The starting design is a 77-residue helical minibinder that sits against a bacterial CoA-binding protein, covering parts of two helices and the loops that follow them.

Target sequence: MKGIMESVQTIAVVGISRNPEKAARRVPAYLAAQGYEIIPVNPFVDEILGKKAKDSLKDLTDPVDMVLIFRPSEEAGQVAELAMTRDEHPVIWLQKEIRADQMAAIARGLGFTFVQDLCAYEIHKALPSG

Starting binder sequence: NEGERRFYESIFASGKHKNLFISLLELLVRRAKRRGDKEAYAETSAMLDKLQKNTDPSKNGKVDYEAFLVRRKRLNQ

All structures and binding effects described here are computed predictions, and none has been measured.

From binder helix 1, F7 lies against target Q102, A105 and I106, I11 touches I106, and Y8 hydrogen bonds to the I106 backbone. In the following loop, binder H17 meets target I106 and hydrogen bonds to E81. Helix 2 sets L20 against target E81 and M84, S23 against T85, F21 and L24 against L110, and L27 and R31 against D87. Helix 4 brings F68 and R72 to target L110, with R72 also hydrogen bonding to target H89. Each variant is made from, and compared with, the best design so far, called the working design. Mutations always refer to the binder.

The first variant combines I11R and F21G, and the predicted effect is negative. Binder I11 and F21 normally cover target I106 and L110, and the variant cannot be placed reliably on the target. Putting a charge beside one nonpolar residue and removing the ring that covers another plausibly costs hydrophobic contact, though the two effects cannot be separated.

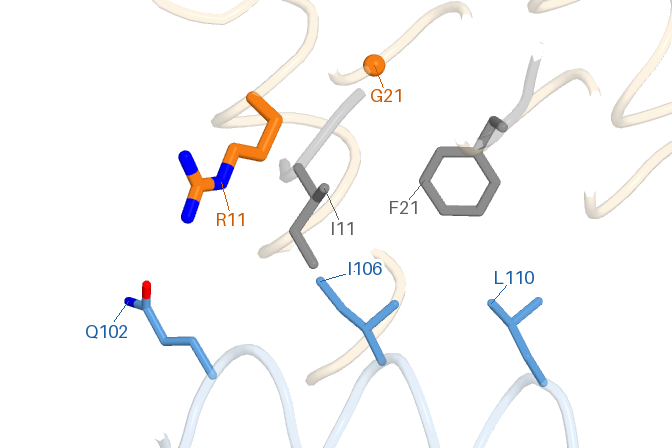
I11R and F21G near target Q102, I106 and L110, with old side chains in gray, new ones in orange and target residues in blue. Here and below, any dashes link polar atoms that lie close in one sampled model; the description keeps to bonds found in a majority of the models.

With Y8F and S23Q, computed binding is essentially unchanged, so the starting design stays. Without its hydroxyl, binder F8 gives up the hydrogen bond to the target I106 backbone but rests against I106, G109 and L110. On helix 2, Q23 touches target T85 as the serine does. New nonpolar contact may offset the lost bond.

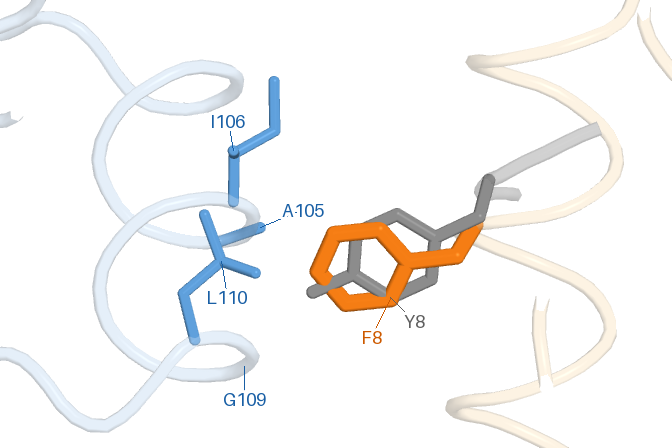
Y8F beside target A105, I106, G109 and L110.

Pairing L27M with R72E brings a predicted loss. In the working design, binder L27 leans on target D87, and R72 hydrogen bonds to target H89 and the L110 backbone. Glutamate cannot donate hydrogen bonds as arginine does, but the variant's placement is uncertain, so the blame cannot be assigned to either mutation.

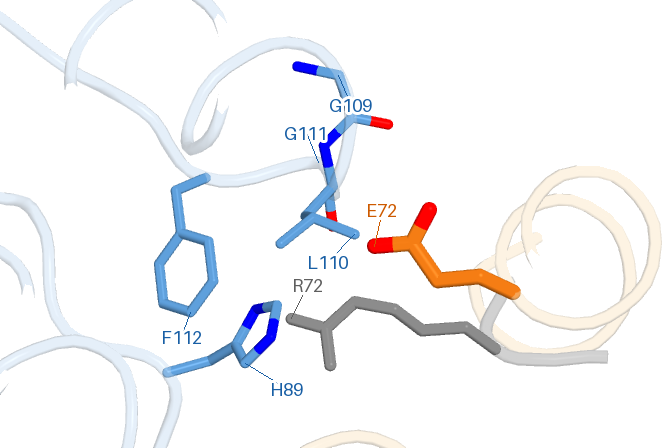
R72E near target H89, G109, L110, G111 and F112.

H17Y, on its own, gives a predicted gain and becomes the working design. The loop histidine's hydrogen bond to target E81 gives way to one between tyrosine and target Q102, while the larger ring lies across E81, Q102, M103 and I106. Binder L24 loses touch with target L110, but broader coverage of both target helices appears to outweigh that.

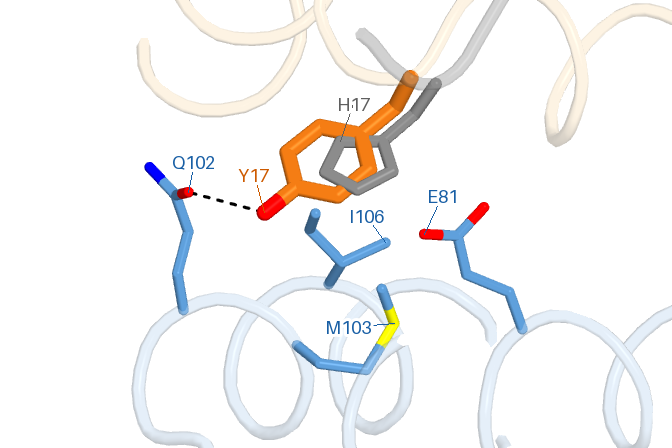
H17Y among target E81, Q102, M103 and I106.

When Y8F is joined by Y17L, computed binding goes down sharply, and no dependable complex emerges. Both hydroxyls are gone: that of binder Y8, which now bonds to the backbone of target I106 and G109, and that of Y17, which bonds to target Q102. Since Y8F is tolerated in its earlier pairing, replacing the broad ring at 17 with leucine is the likelier cause.

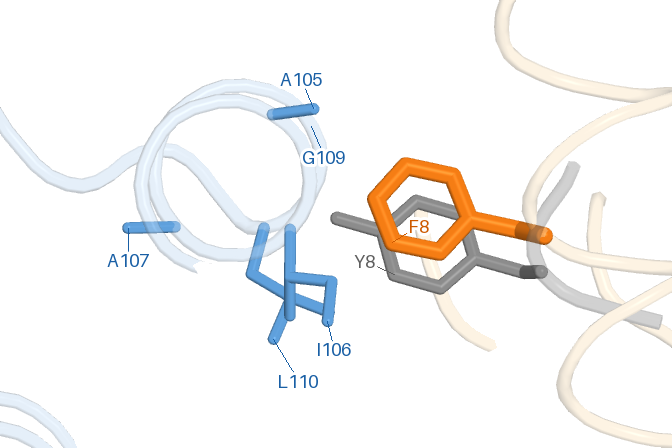
Y8F alongside target A105, I106, A107, G109 and L110.

The variant carrying L20V and F68Q is expected to be a much weaker binder. Binder L20 ordinarily reaches target E81 and M84, and F68 covers target L110. Valine is shorter and glutamine is polar, so packing may suffer on both target helices at once, although the modelled arrangement is too uncertain to show it.

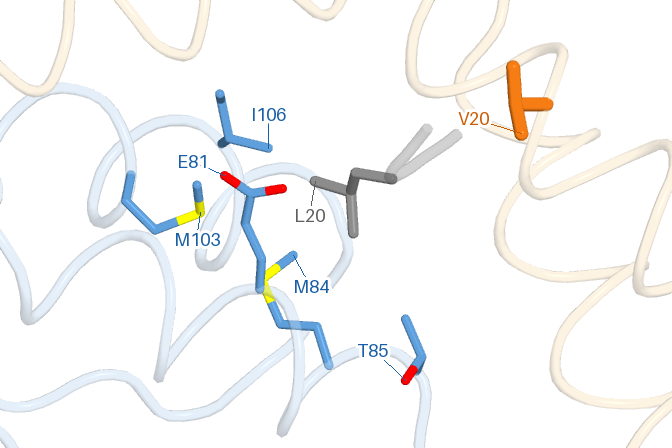
L20V, laid onto the working design's pose, near target E81, M84, T85, M103 and I106.

Y17K with L20V also has a strongly negative predicted effect, leaving the binder without a settled position. These two binder residues cover neighboring parts of the target, including M103 and M84. A flexible, charged lysine is probably a poor substitute for a flat ring there, even with acidic E81 nearby, and valine may again fall short.

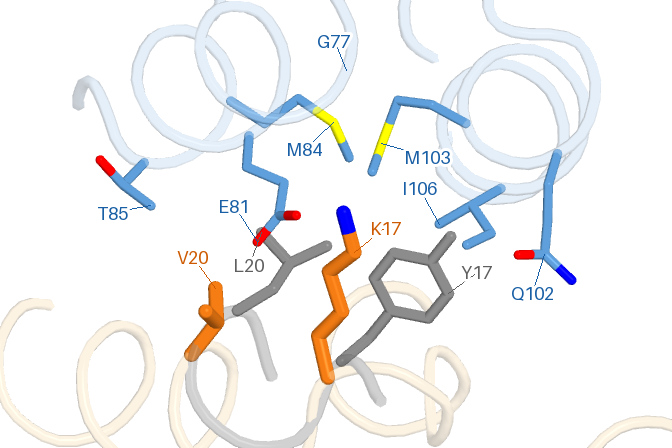
Y17K and L20V, laid onto the working design's pose, near target E81, M84, Q102, M103 and I106.

A large predicted loss follows from K16F and F21I. Binder K16 only grazes target Q102, whereas F21 rests on target L110. The new contacts cannot be read with confidence. Isoleucine has less reach than phenylalanine and may leave a gap, but an added ring at 16 could also disturb the loop that presents Y17.

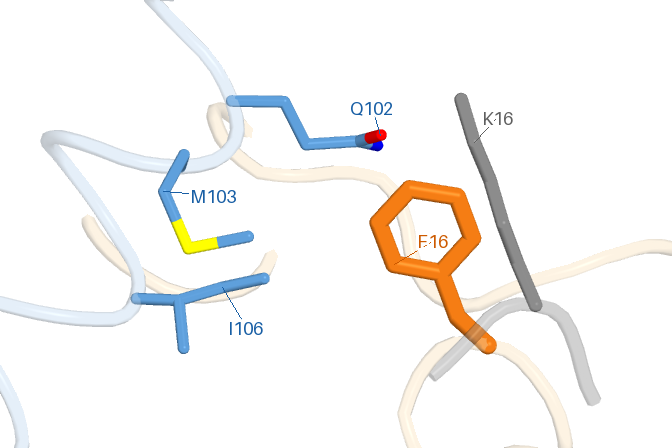
K16F, laid onto the working design's pose, near target Q102, M103 and I106.

With N1D and Y17H, computed binding goes down and the docking becomes uncertain. Binder N1 has no lasting contact with the target, while Y17H removes the tyrosine spanning target E81, Q102, M103 and I106. Because the opposite mutation helps on its own, the return to histidine probably explains the decline.

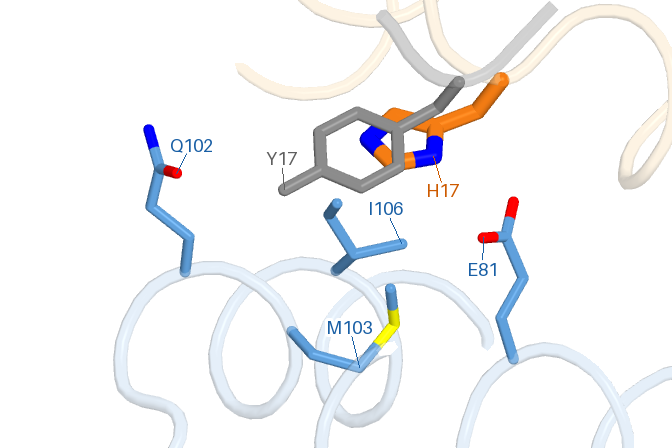
Y17H beside target E81, Q102, M103 and I106.

For F21V with R34E, the predicted effect is strongly negative, and no bound arrangement is convincing. Valine shrinks the side chain that meets target L110. Binder R34 forms a salt bridge with target D87 in the working design, and glutamate would set like charges together. Either could hurt, though every replacement of F21 so far accompanies a loss.

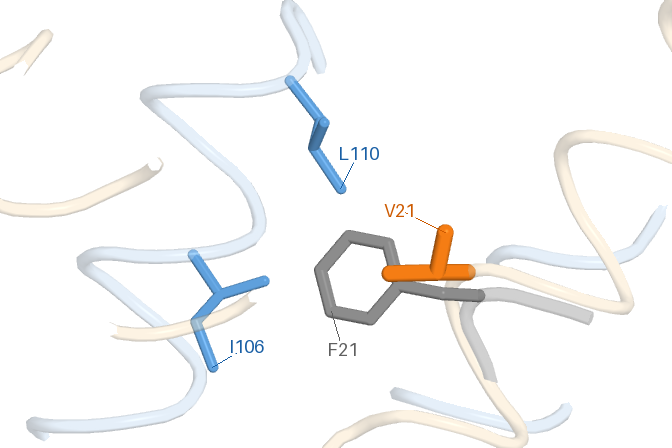
F21V near target I106 and L110.

L27F and R74Y together produce a large predicted gain, and both enter the working design. Where leucine touches only target D87, the F27 ring also reaches H89. The binder shifts as well: Y8 now meets target A105 and bonds to its backbone, and F12 settles onto target I106. In exchange, binder F7 leaves I106, Y17 stops packing against Q102, and R31 loses its bond to the D87 backbone. Position 74 has no steady target contact before or after, which makes F27 the more obvious explanation, but an indirect contribution from Y74 remains possible.

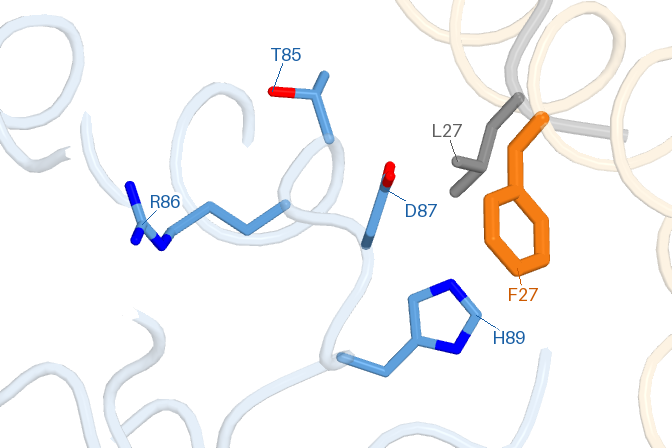
L27F beside target T85, R86, D87 and H89.

F27R with R72Y is expected to make a far weaker binder. R27 trades the ring's packing on target D87 and H89 for a salt bridge to D87 and a hydrogen bond to the R86 backbone. Y72 bonds to target H89 and meets L110, which the arginine now only skims. However, the binder moves again, losing the packing of Y8 on target A105 and F12 on I106, along with a salt bridge from binder R30 to D87. The new polar contacts apparently fail to repay what is lost elsewhere.

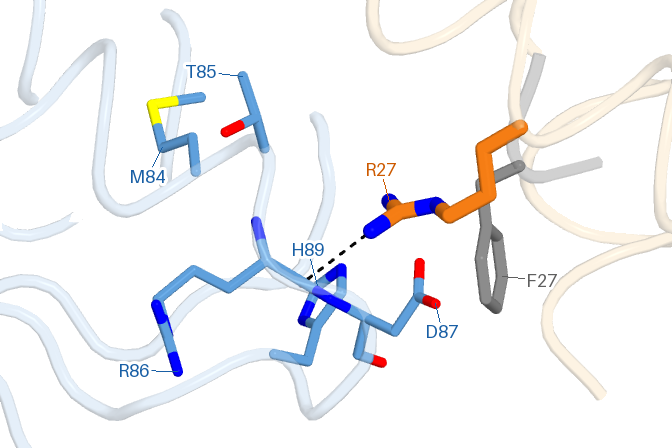
F27R near target M84, T85, R86, D87 and H89.

With F27K and R71I, computed binding goes up, and this variant becomes the working design. K27 gives up the ring's contacts and hydrogen bonds to the target R86 backbone. I71 loses the arginine's bond to target H89 but keeps contact with L110, now through a wholly nonpolar side chain. Binder F21 and F68 both gain contact with target I106, and N76 bonds to the L110 backbone, while binder S23, R30 and L75 lose their contacts with T85, D87 and L110, respectively. Better hydrophobic packing around I106 and L110 is a reasonable explanation, although neither mutation is tested alone.

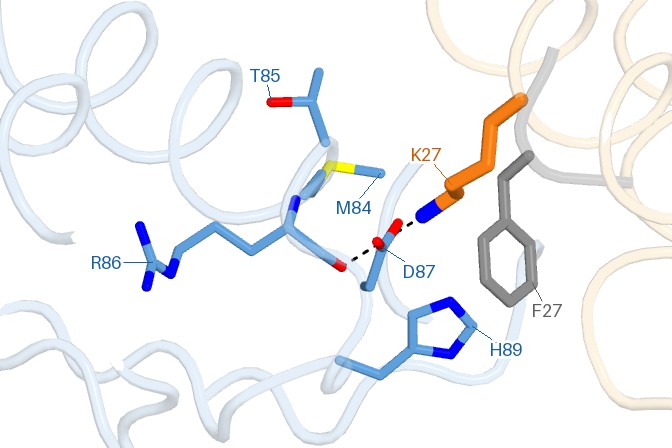
F27K near target M84, T85, R86, D87 and H89.

The combination of F68Q and I71A gives a predicted loss. Q68 stays against target G109 and L110 but no longer reaches I106, and the small A71 hardly meets L110. Binder F21 and L24 pick up contact with L110, yet L75 leaves target F112 and N76 loses its backbone bond. Helix 4 seems to need substantial nonpolar side chains here.

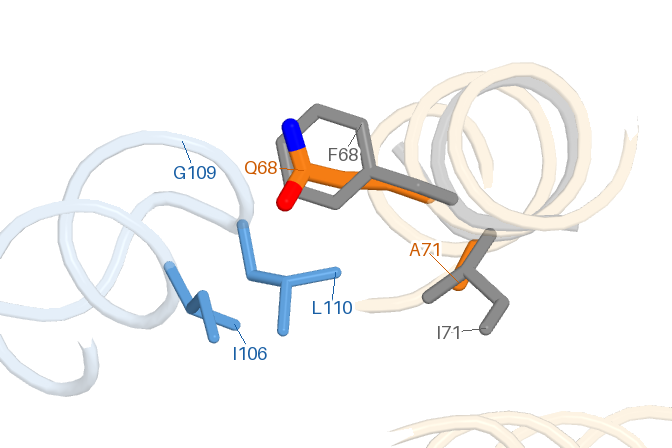
F68Q and I71A beside target I106, G109 and L110.

I71H alone has a negative predicted effect. Histidine still touches target L110, but binder F21 loses target I106 and N76 loses its bond to the L110 backbone, despite some new packing by binder L24, K27 and L75. This single change suggests that an aliphatic side chain suits the target leucine better than a polar ring does.

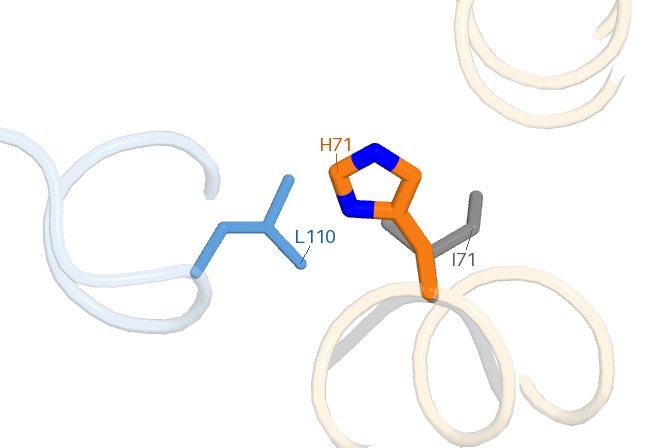
I71H next to target L110.

Computed binding also falls with Y17Q and F68Y. Q17 merely brushes target I106, giving up the tyrosine's packing on Q102, M103 and I106 and its hydrogen bond to Q102. Y68 gains a bond to the target G109 backbone and keeps G109 and L110, but loses I106. Both mutations take cover away from I106, which may matter more than the added bond.

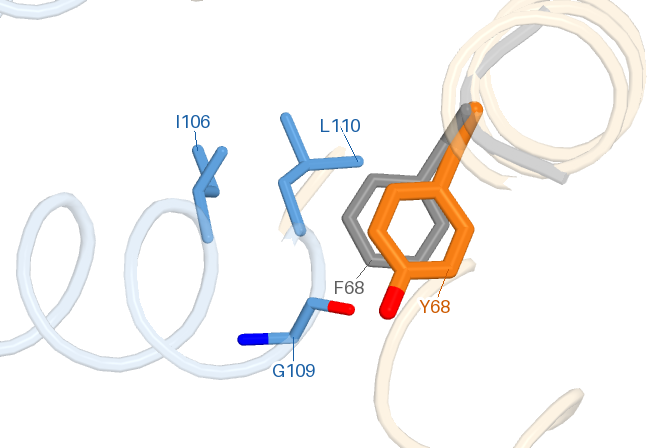
F68Y beside target I106, G109 and L110.

R30K and R34K leave predicted binding about where it is, and the working design is kept. In the current pose, neither helix 2 position holds a steady contact with the target, as arginine or as lysine. Swaps that preserve charge at such positions would be expected to do little.

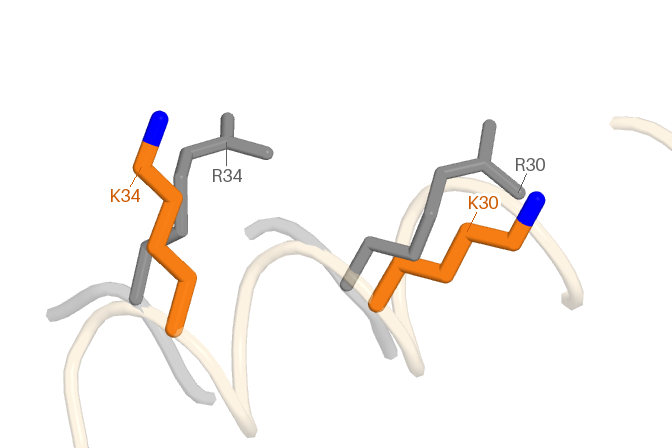
R30K and R34K, with no target residue close enough to be drawn.

K27L with F68I leads to a large predicted loss. L27 rests on target D87 in place of the lysine's bond to the R86 backbone, and I68 retains only L110 from the ring's spread over target I106, G109 and L110. Binder Y8 and I11 also lose their packing on target A105 and Q102. Salt bridges from binder R31 and R34 to D87 return, and L20 reaches target M103, but these evidently do not compensate.

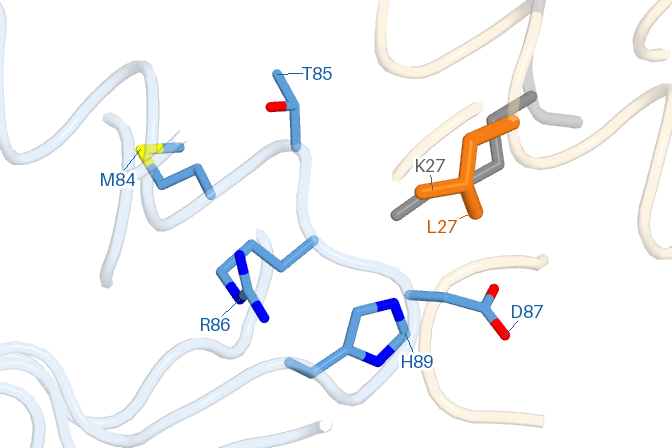
K27L near target M84, T85, R86, D87 and H89.

The predicted effect of F7Y and R72E is neutral, so neither is carried forward. Y7 lies on target A105 just as phenylalanine does, and E72 rests against target L110, where arginine makes only glancing contact. Charge reversal seems tolerable here, perhaps because R72 no longer makes the hydrogen bonds it has in the starting design.

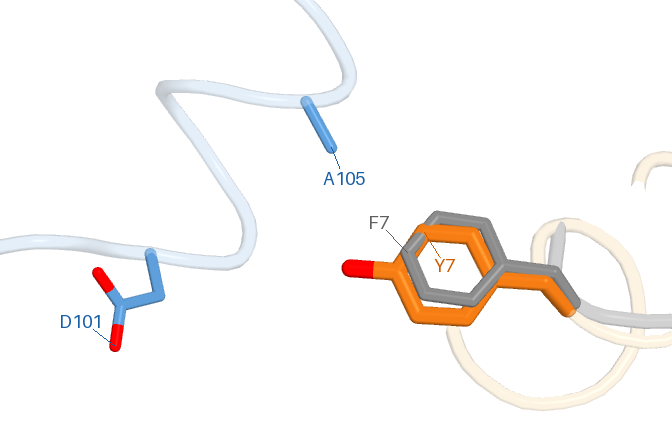
F7Y near target D101 and A105.

The best design overall is the one reached with F27K and R71I. Relative to the start it carries H17Y, L27K, R71I and R74Y, and it is expected to be a much stronger binder, with a confidently modelled interface.

Final binder sequence: NEGERRFYESIFASGKYKNLFISLLEKLVRRAKRRGDKEAYAETSAMLDKLQKNTDPSKNGKVDYEAFLVIRKYLNQ

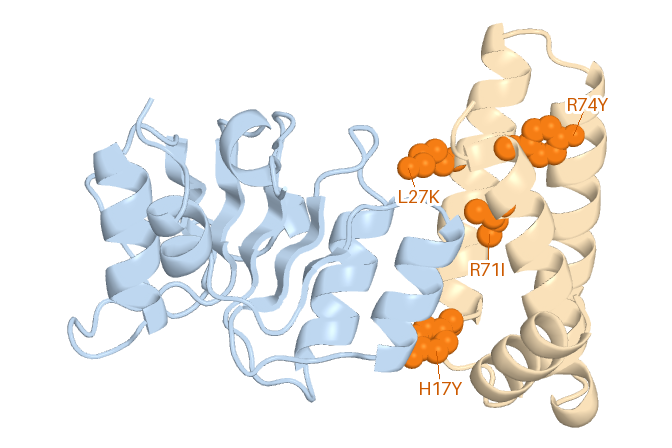
The final complex, with the target in pale blue, the binder in pale orange and the side chains that differ from the start as orange spheres.

The predictions favor a binder that covers the largely nonpolar face of the target helix running from Q102 to L110. Tyrosine is the preferred residue among those tried at binder position 17, where it spans target Q102, M103 and I106 and adds a hydrogen bond. Phenylalanines at binder 12, 21 and 68 gather around target I106, with F68 extending to G109 and L110, and isoleucine at 71 suits L110. Aromatic residues at binder 7 and 8 cover target A105 and I11 meets Q102, while leucines at 20, 24 and 75 lie against target M84, T85 and F112.

Around that patch, the favored polar contacts are hydrogen bonds to the target backbone, from binder Y8 to A105, K27 to R86 and N76 to L110. Position 27 depends on its context, since both phenylalanine and lysine appear in predicted gains, and binder positions 7, 30, 34 and 72 tolerate the swaps tried in the final pose. The predictions argue against replacing Y17, shrinking L20 or F21, or putting smaller or more polar side chains at 68 and 71, though much of that evidence comes from paired mutations. They also argue against gaining salt bridges to target D87 at the expense of packing around A105 and I106.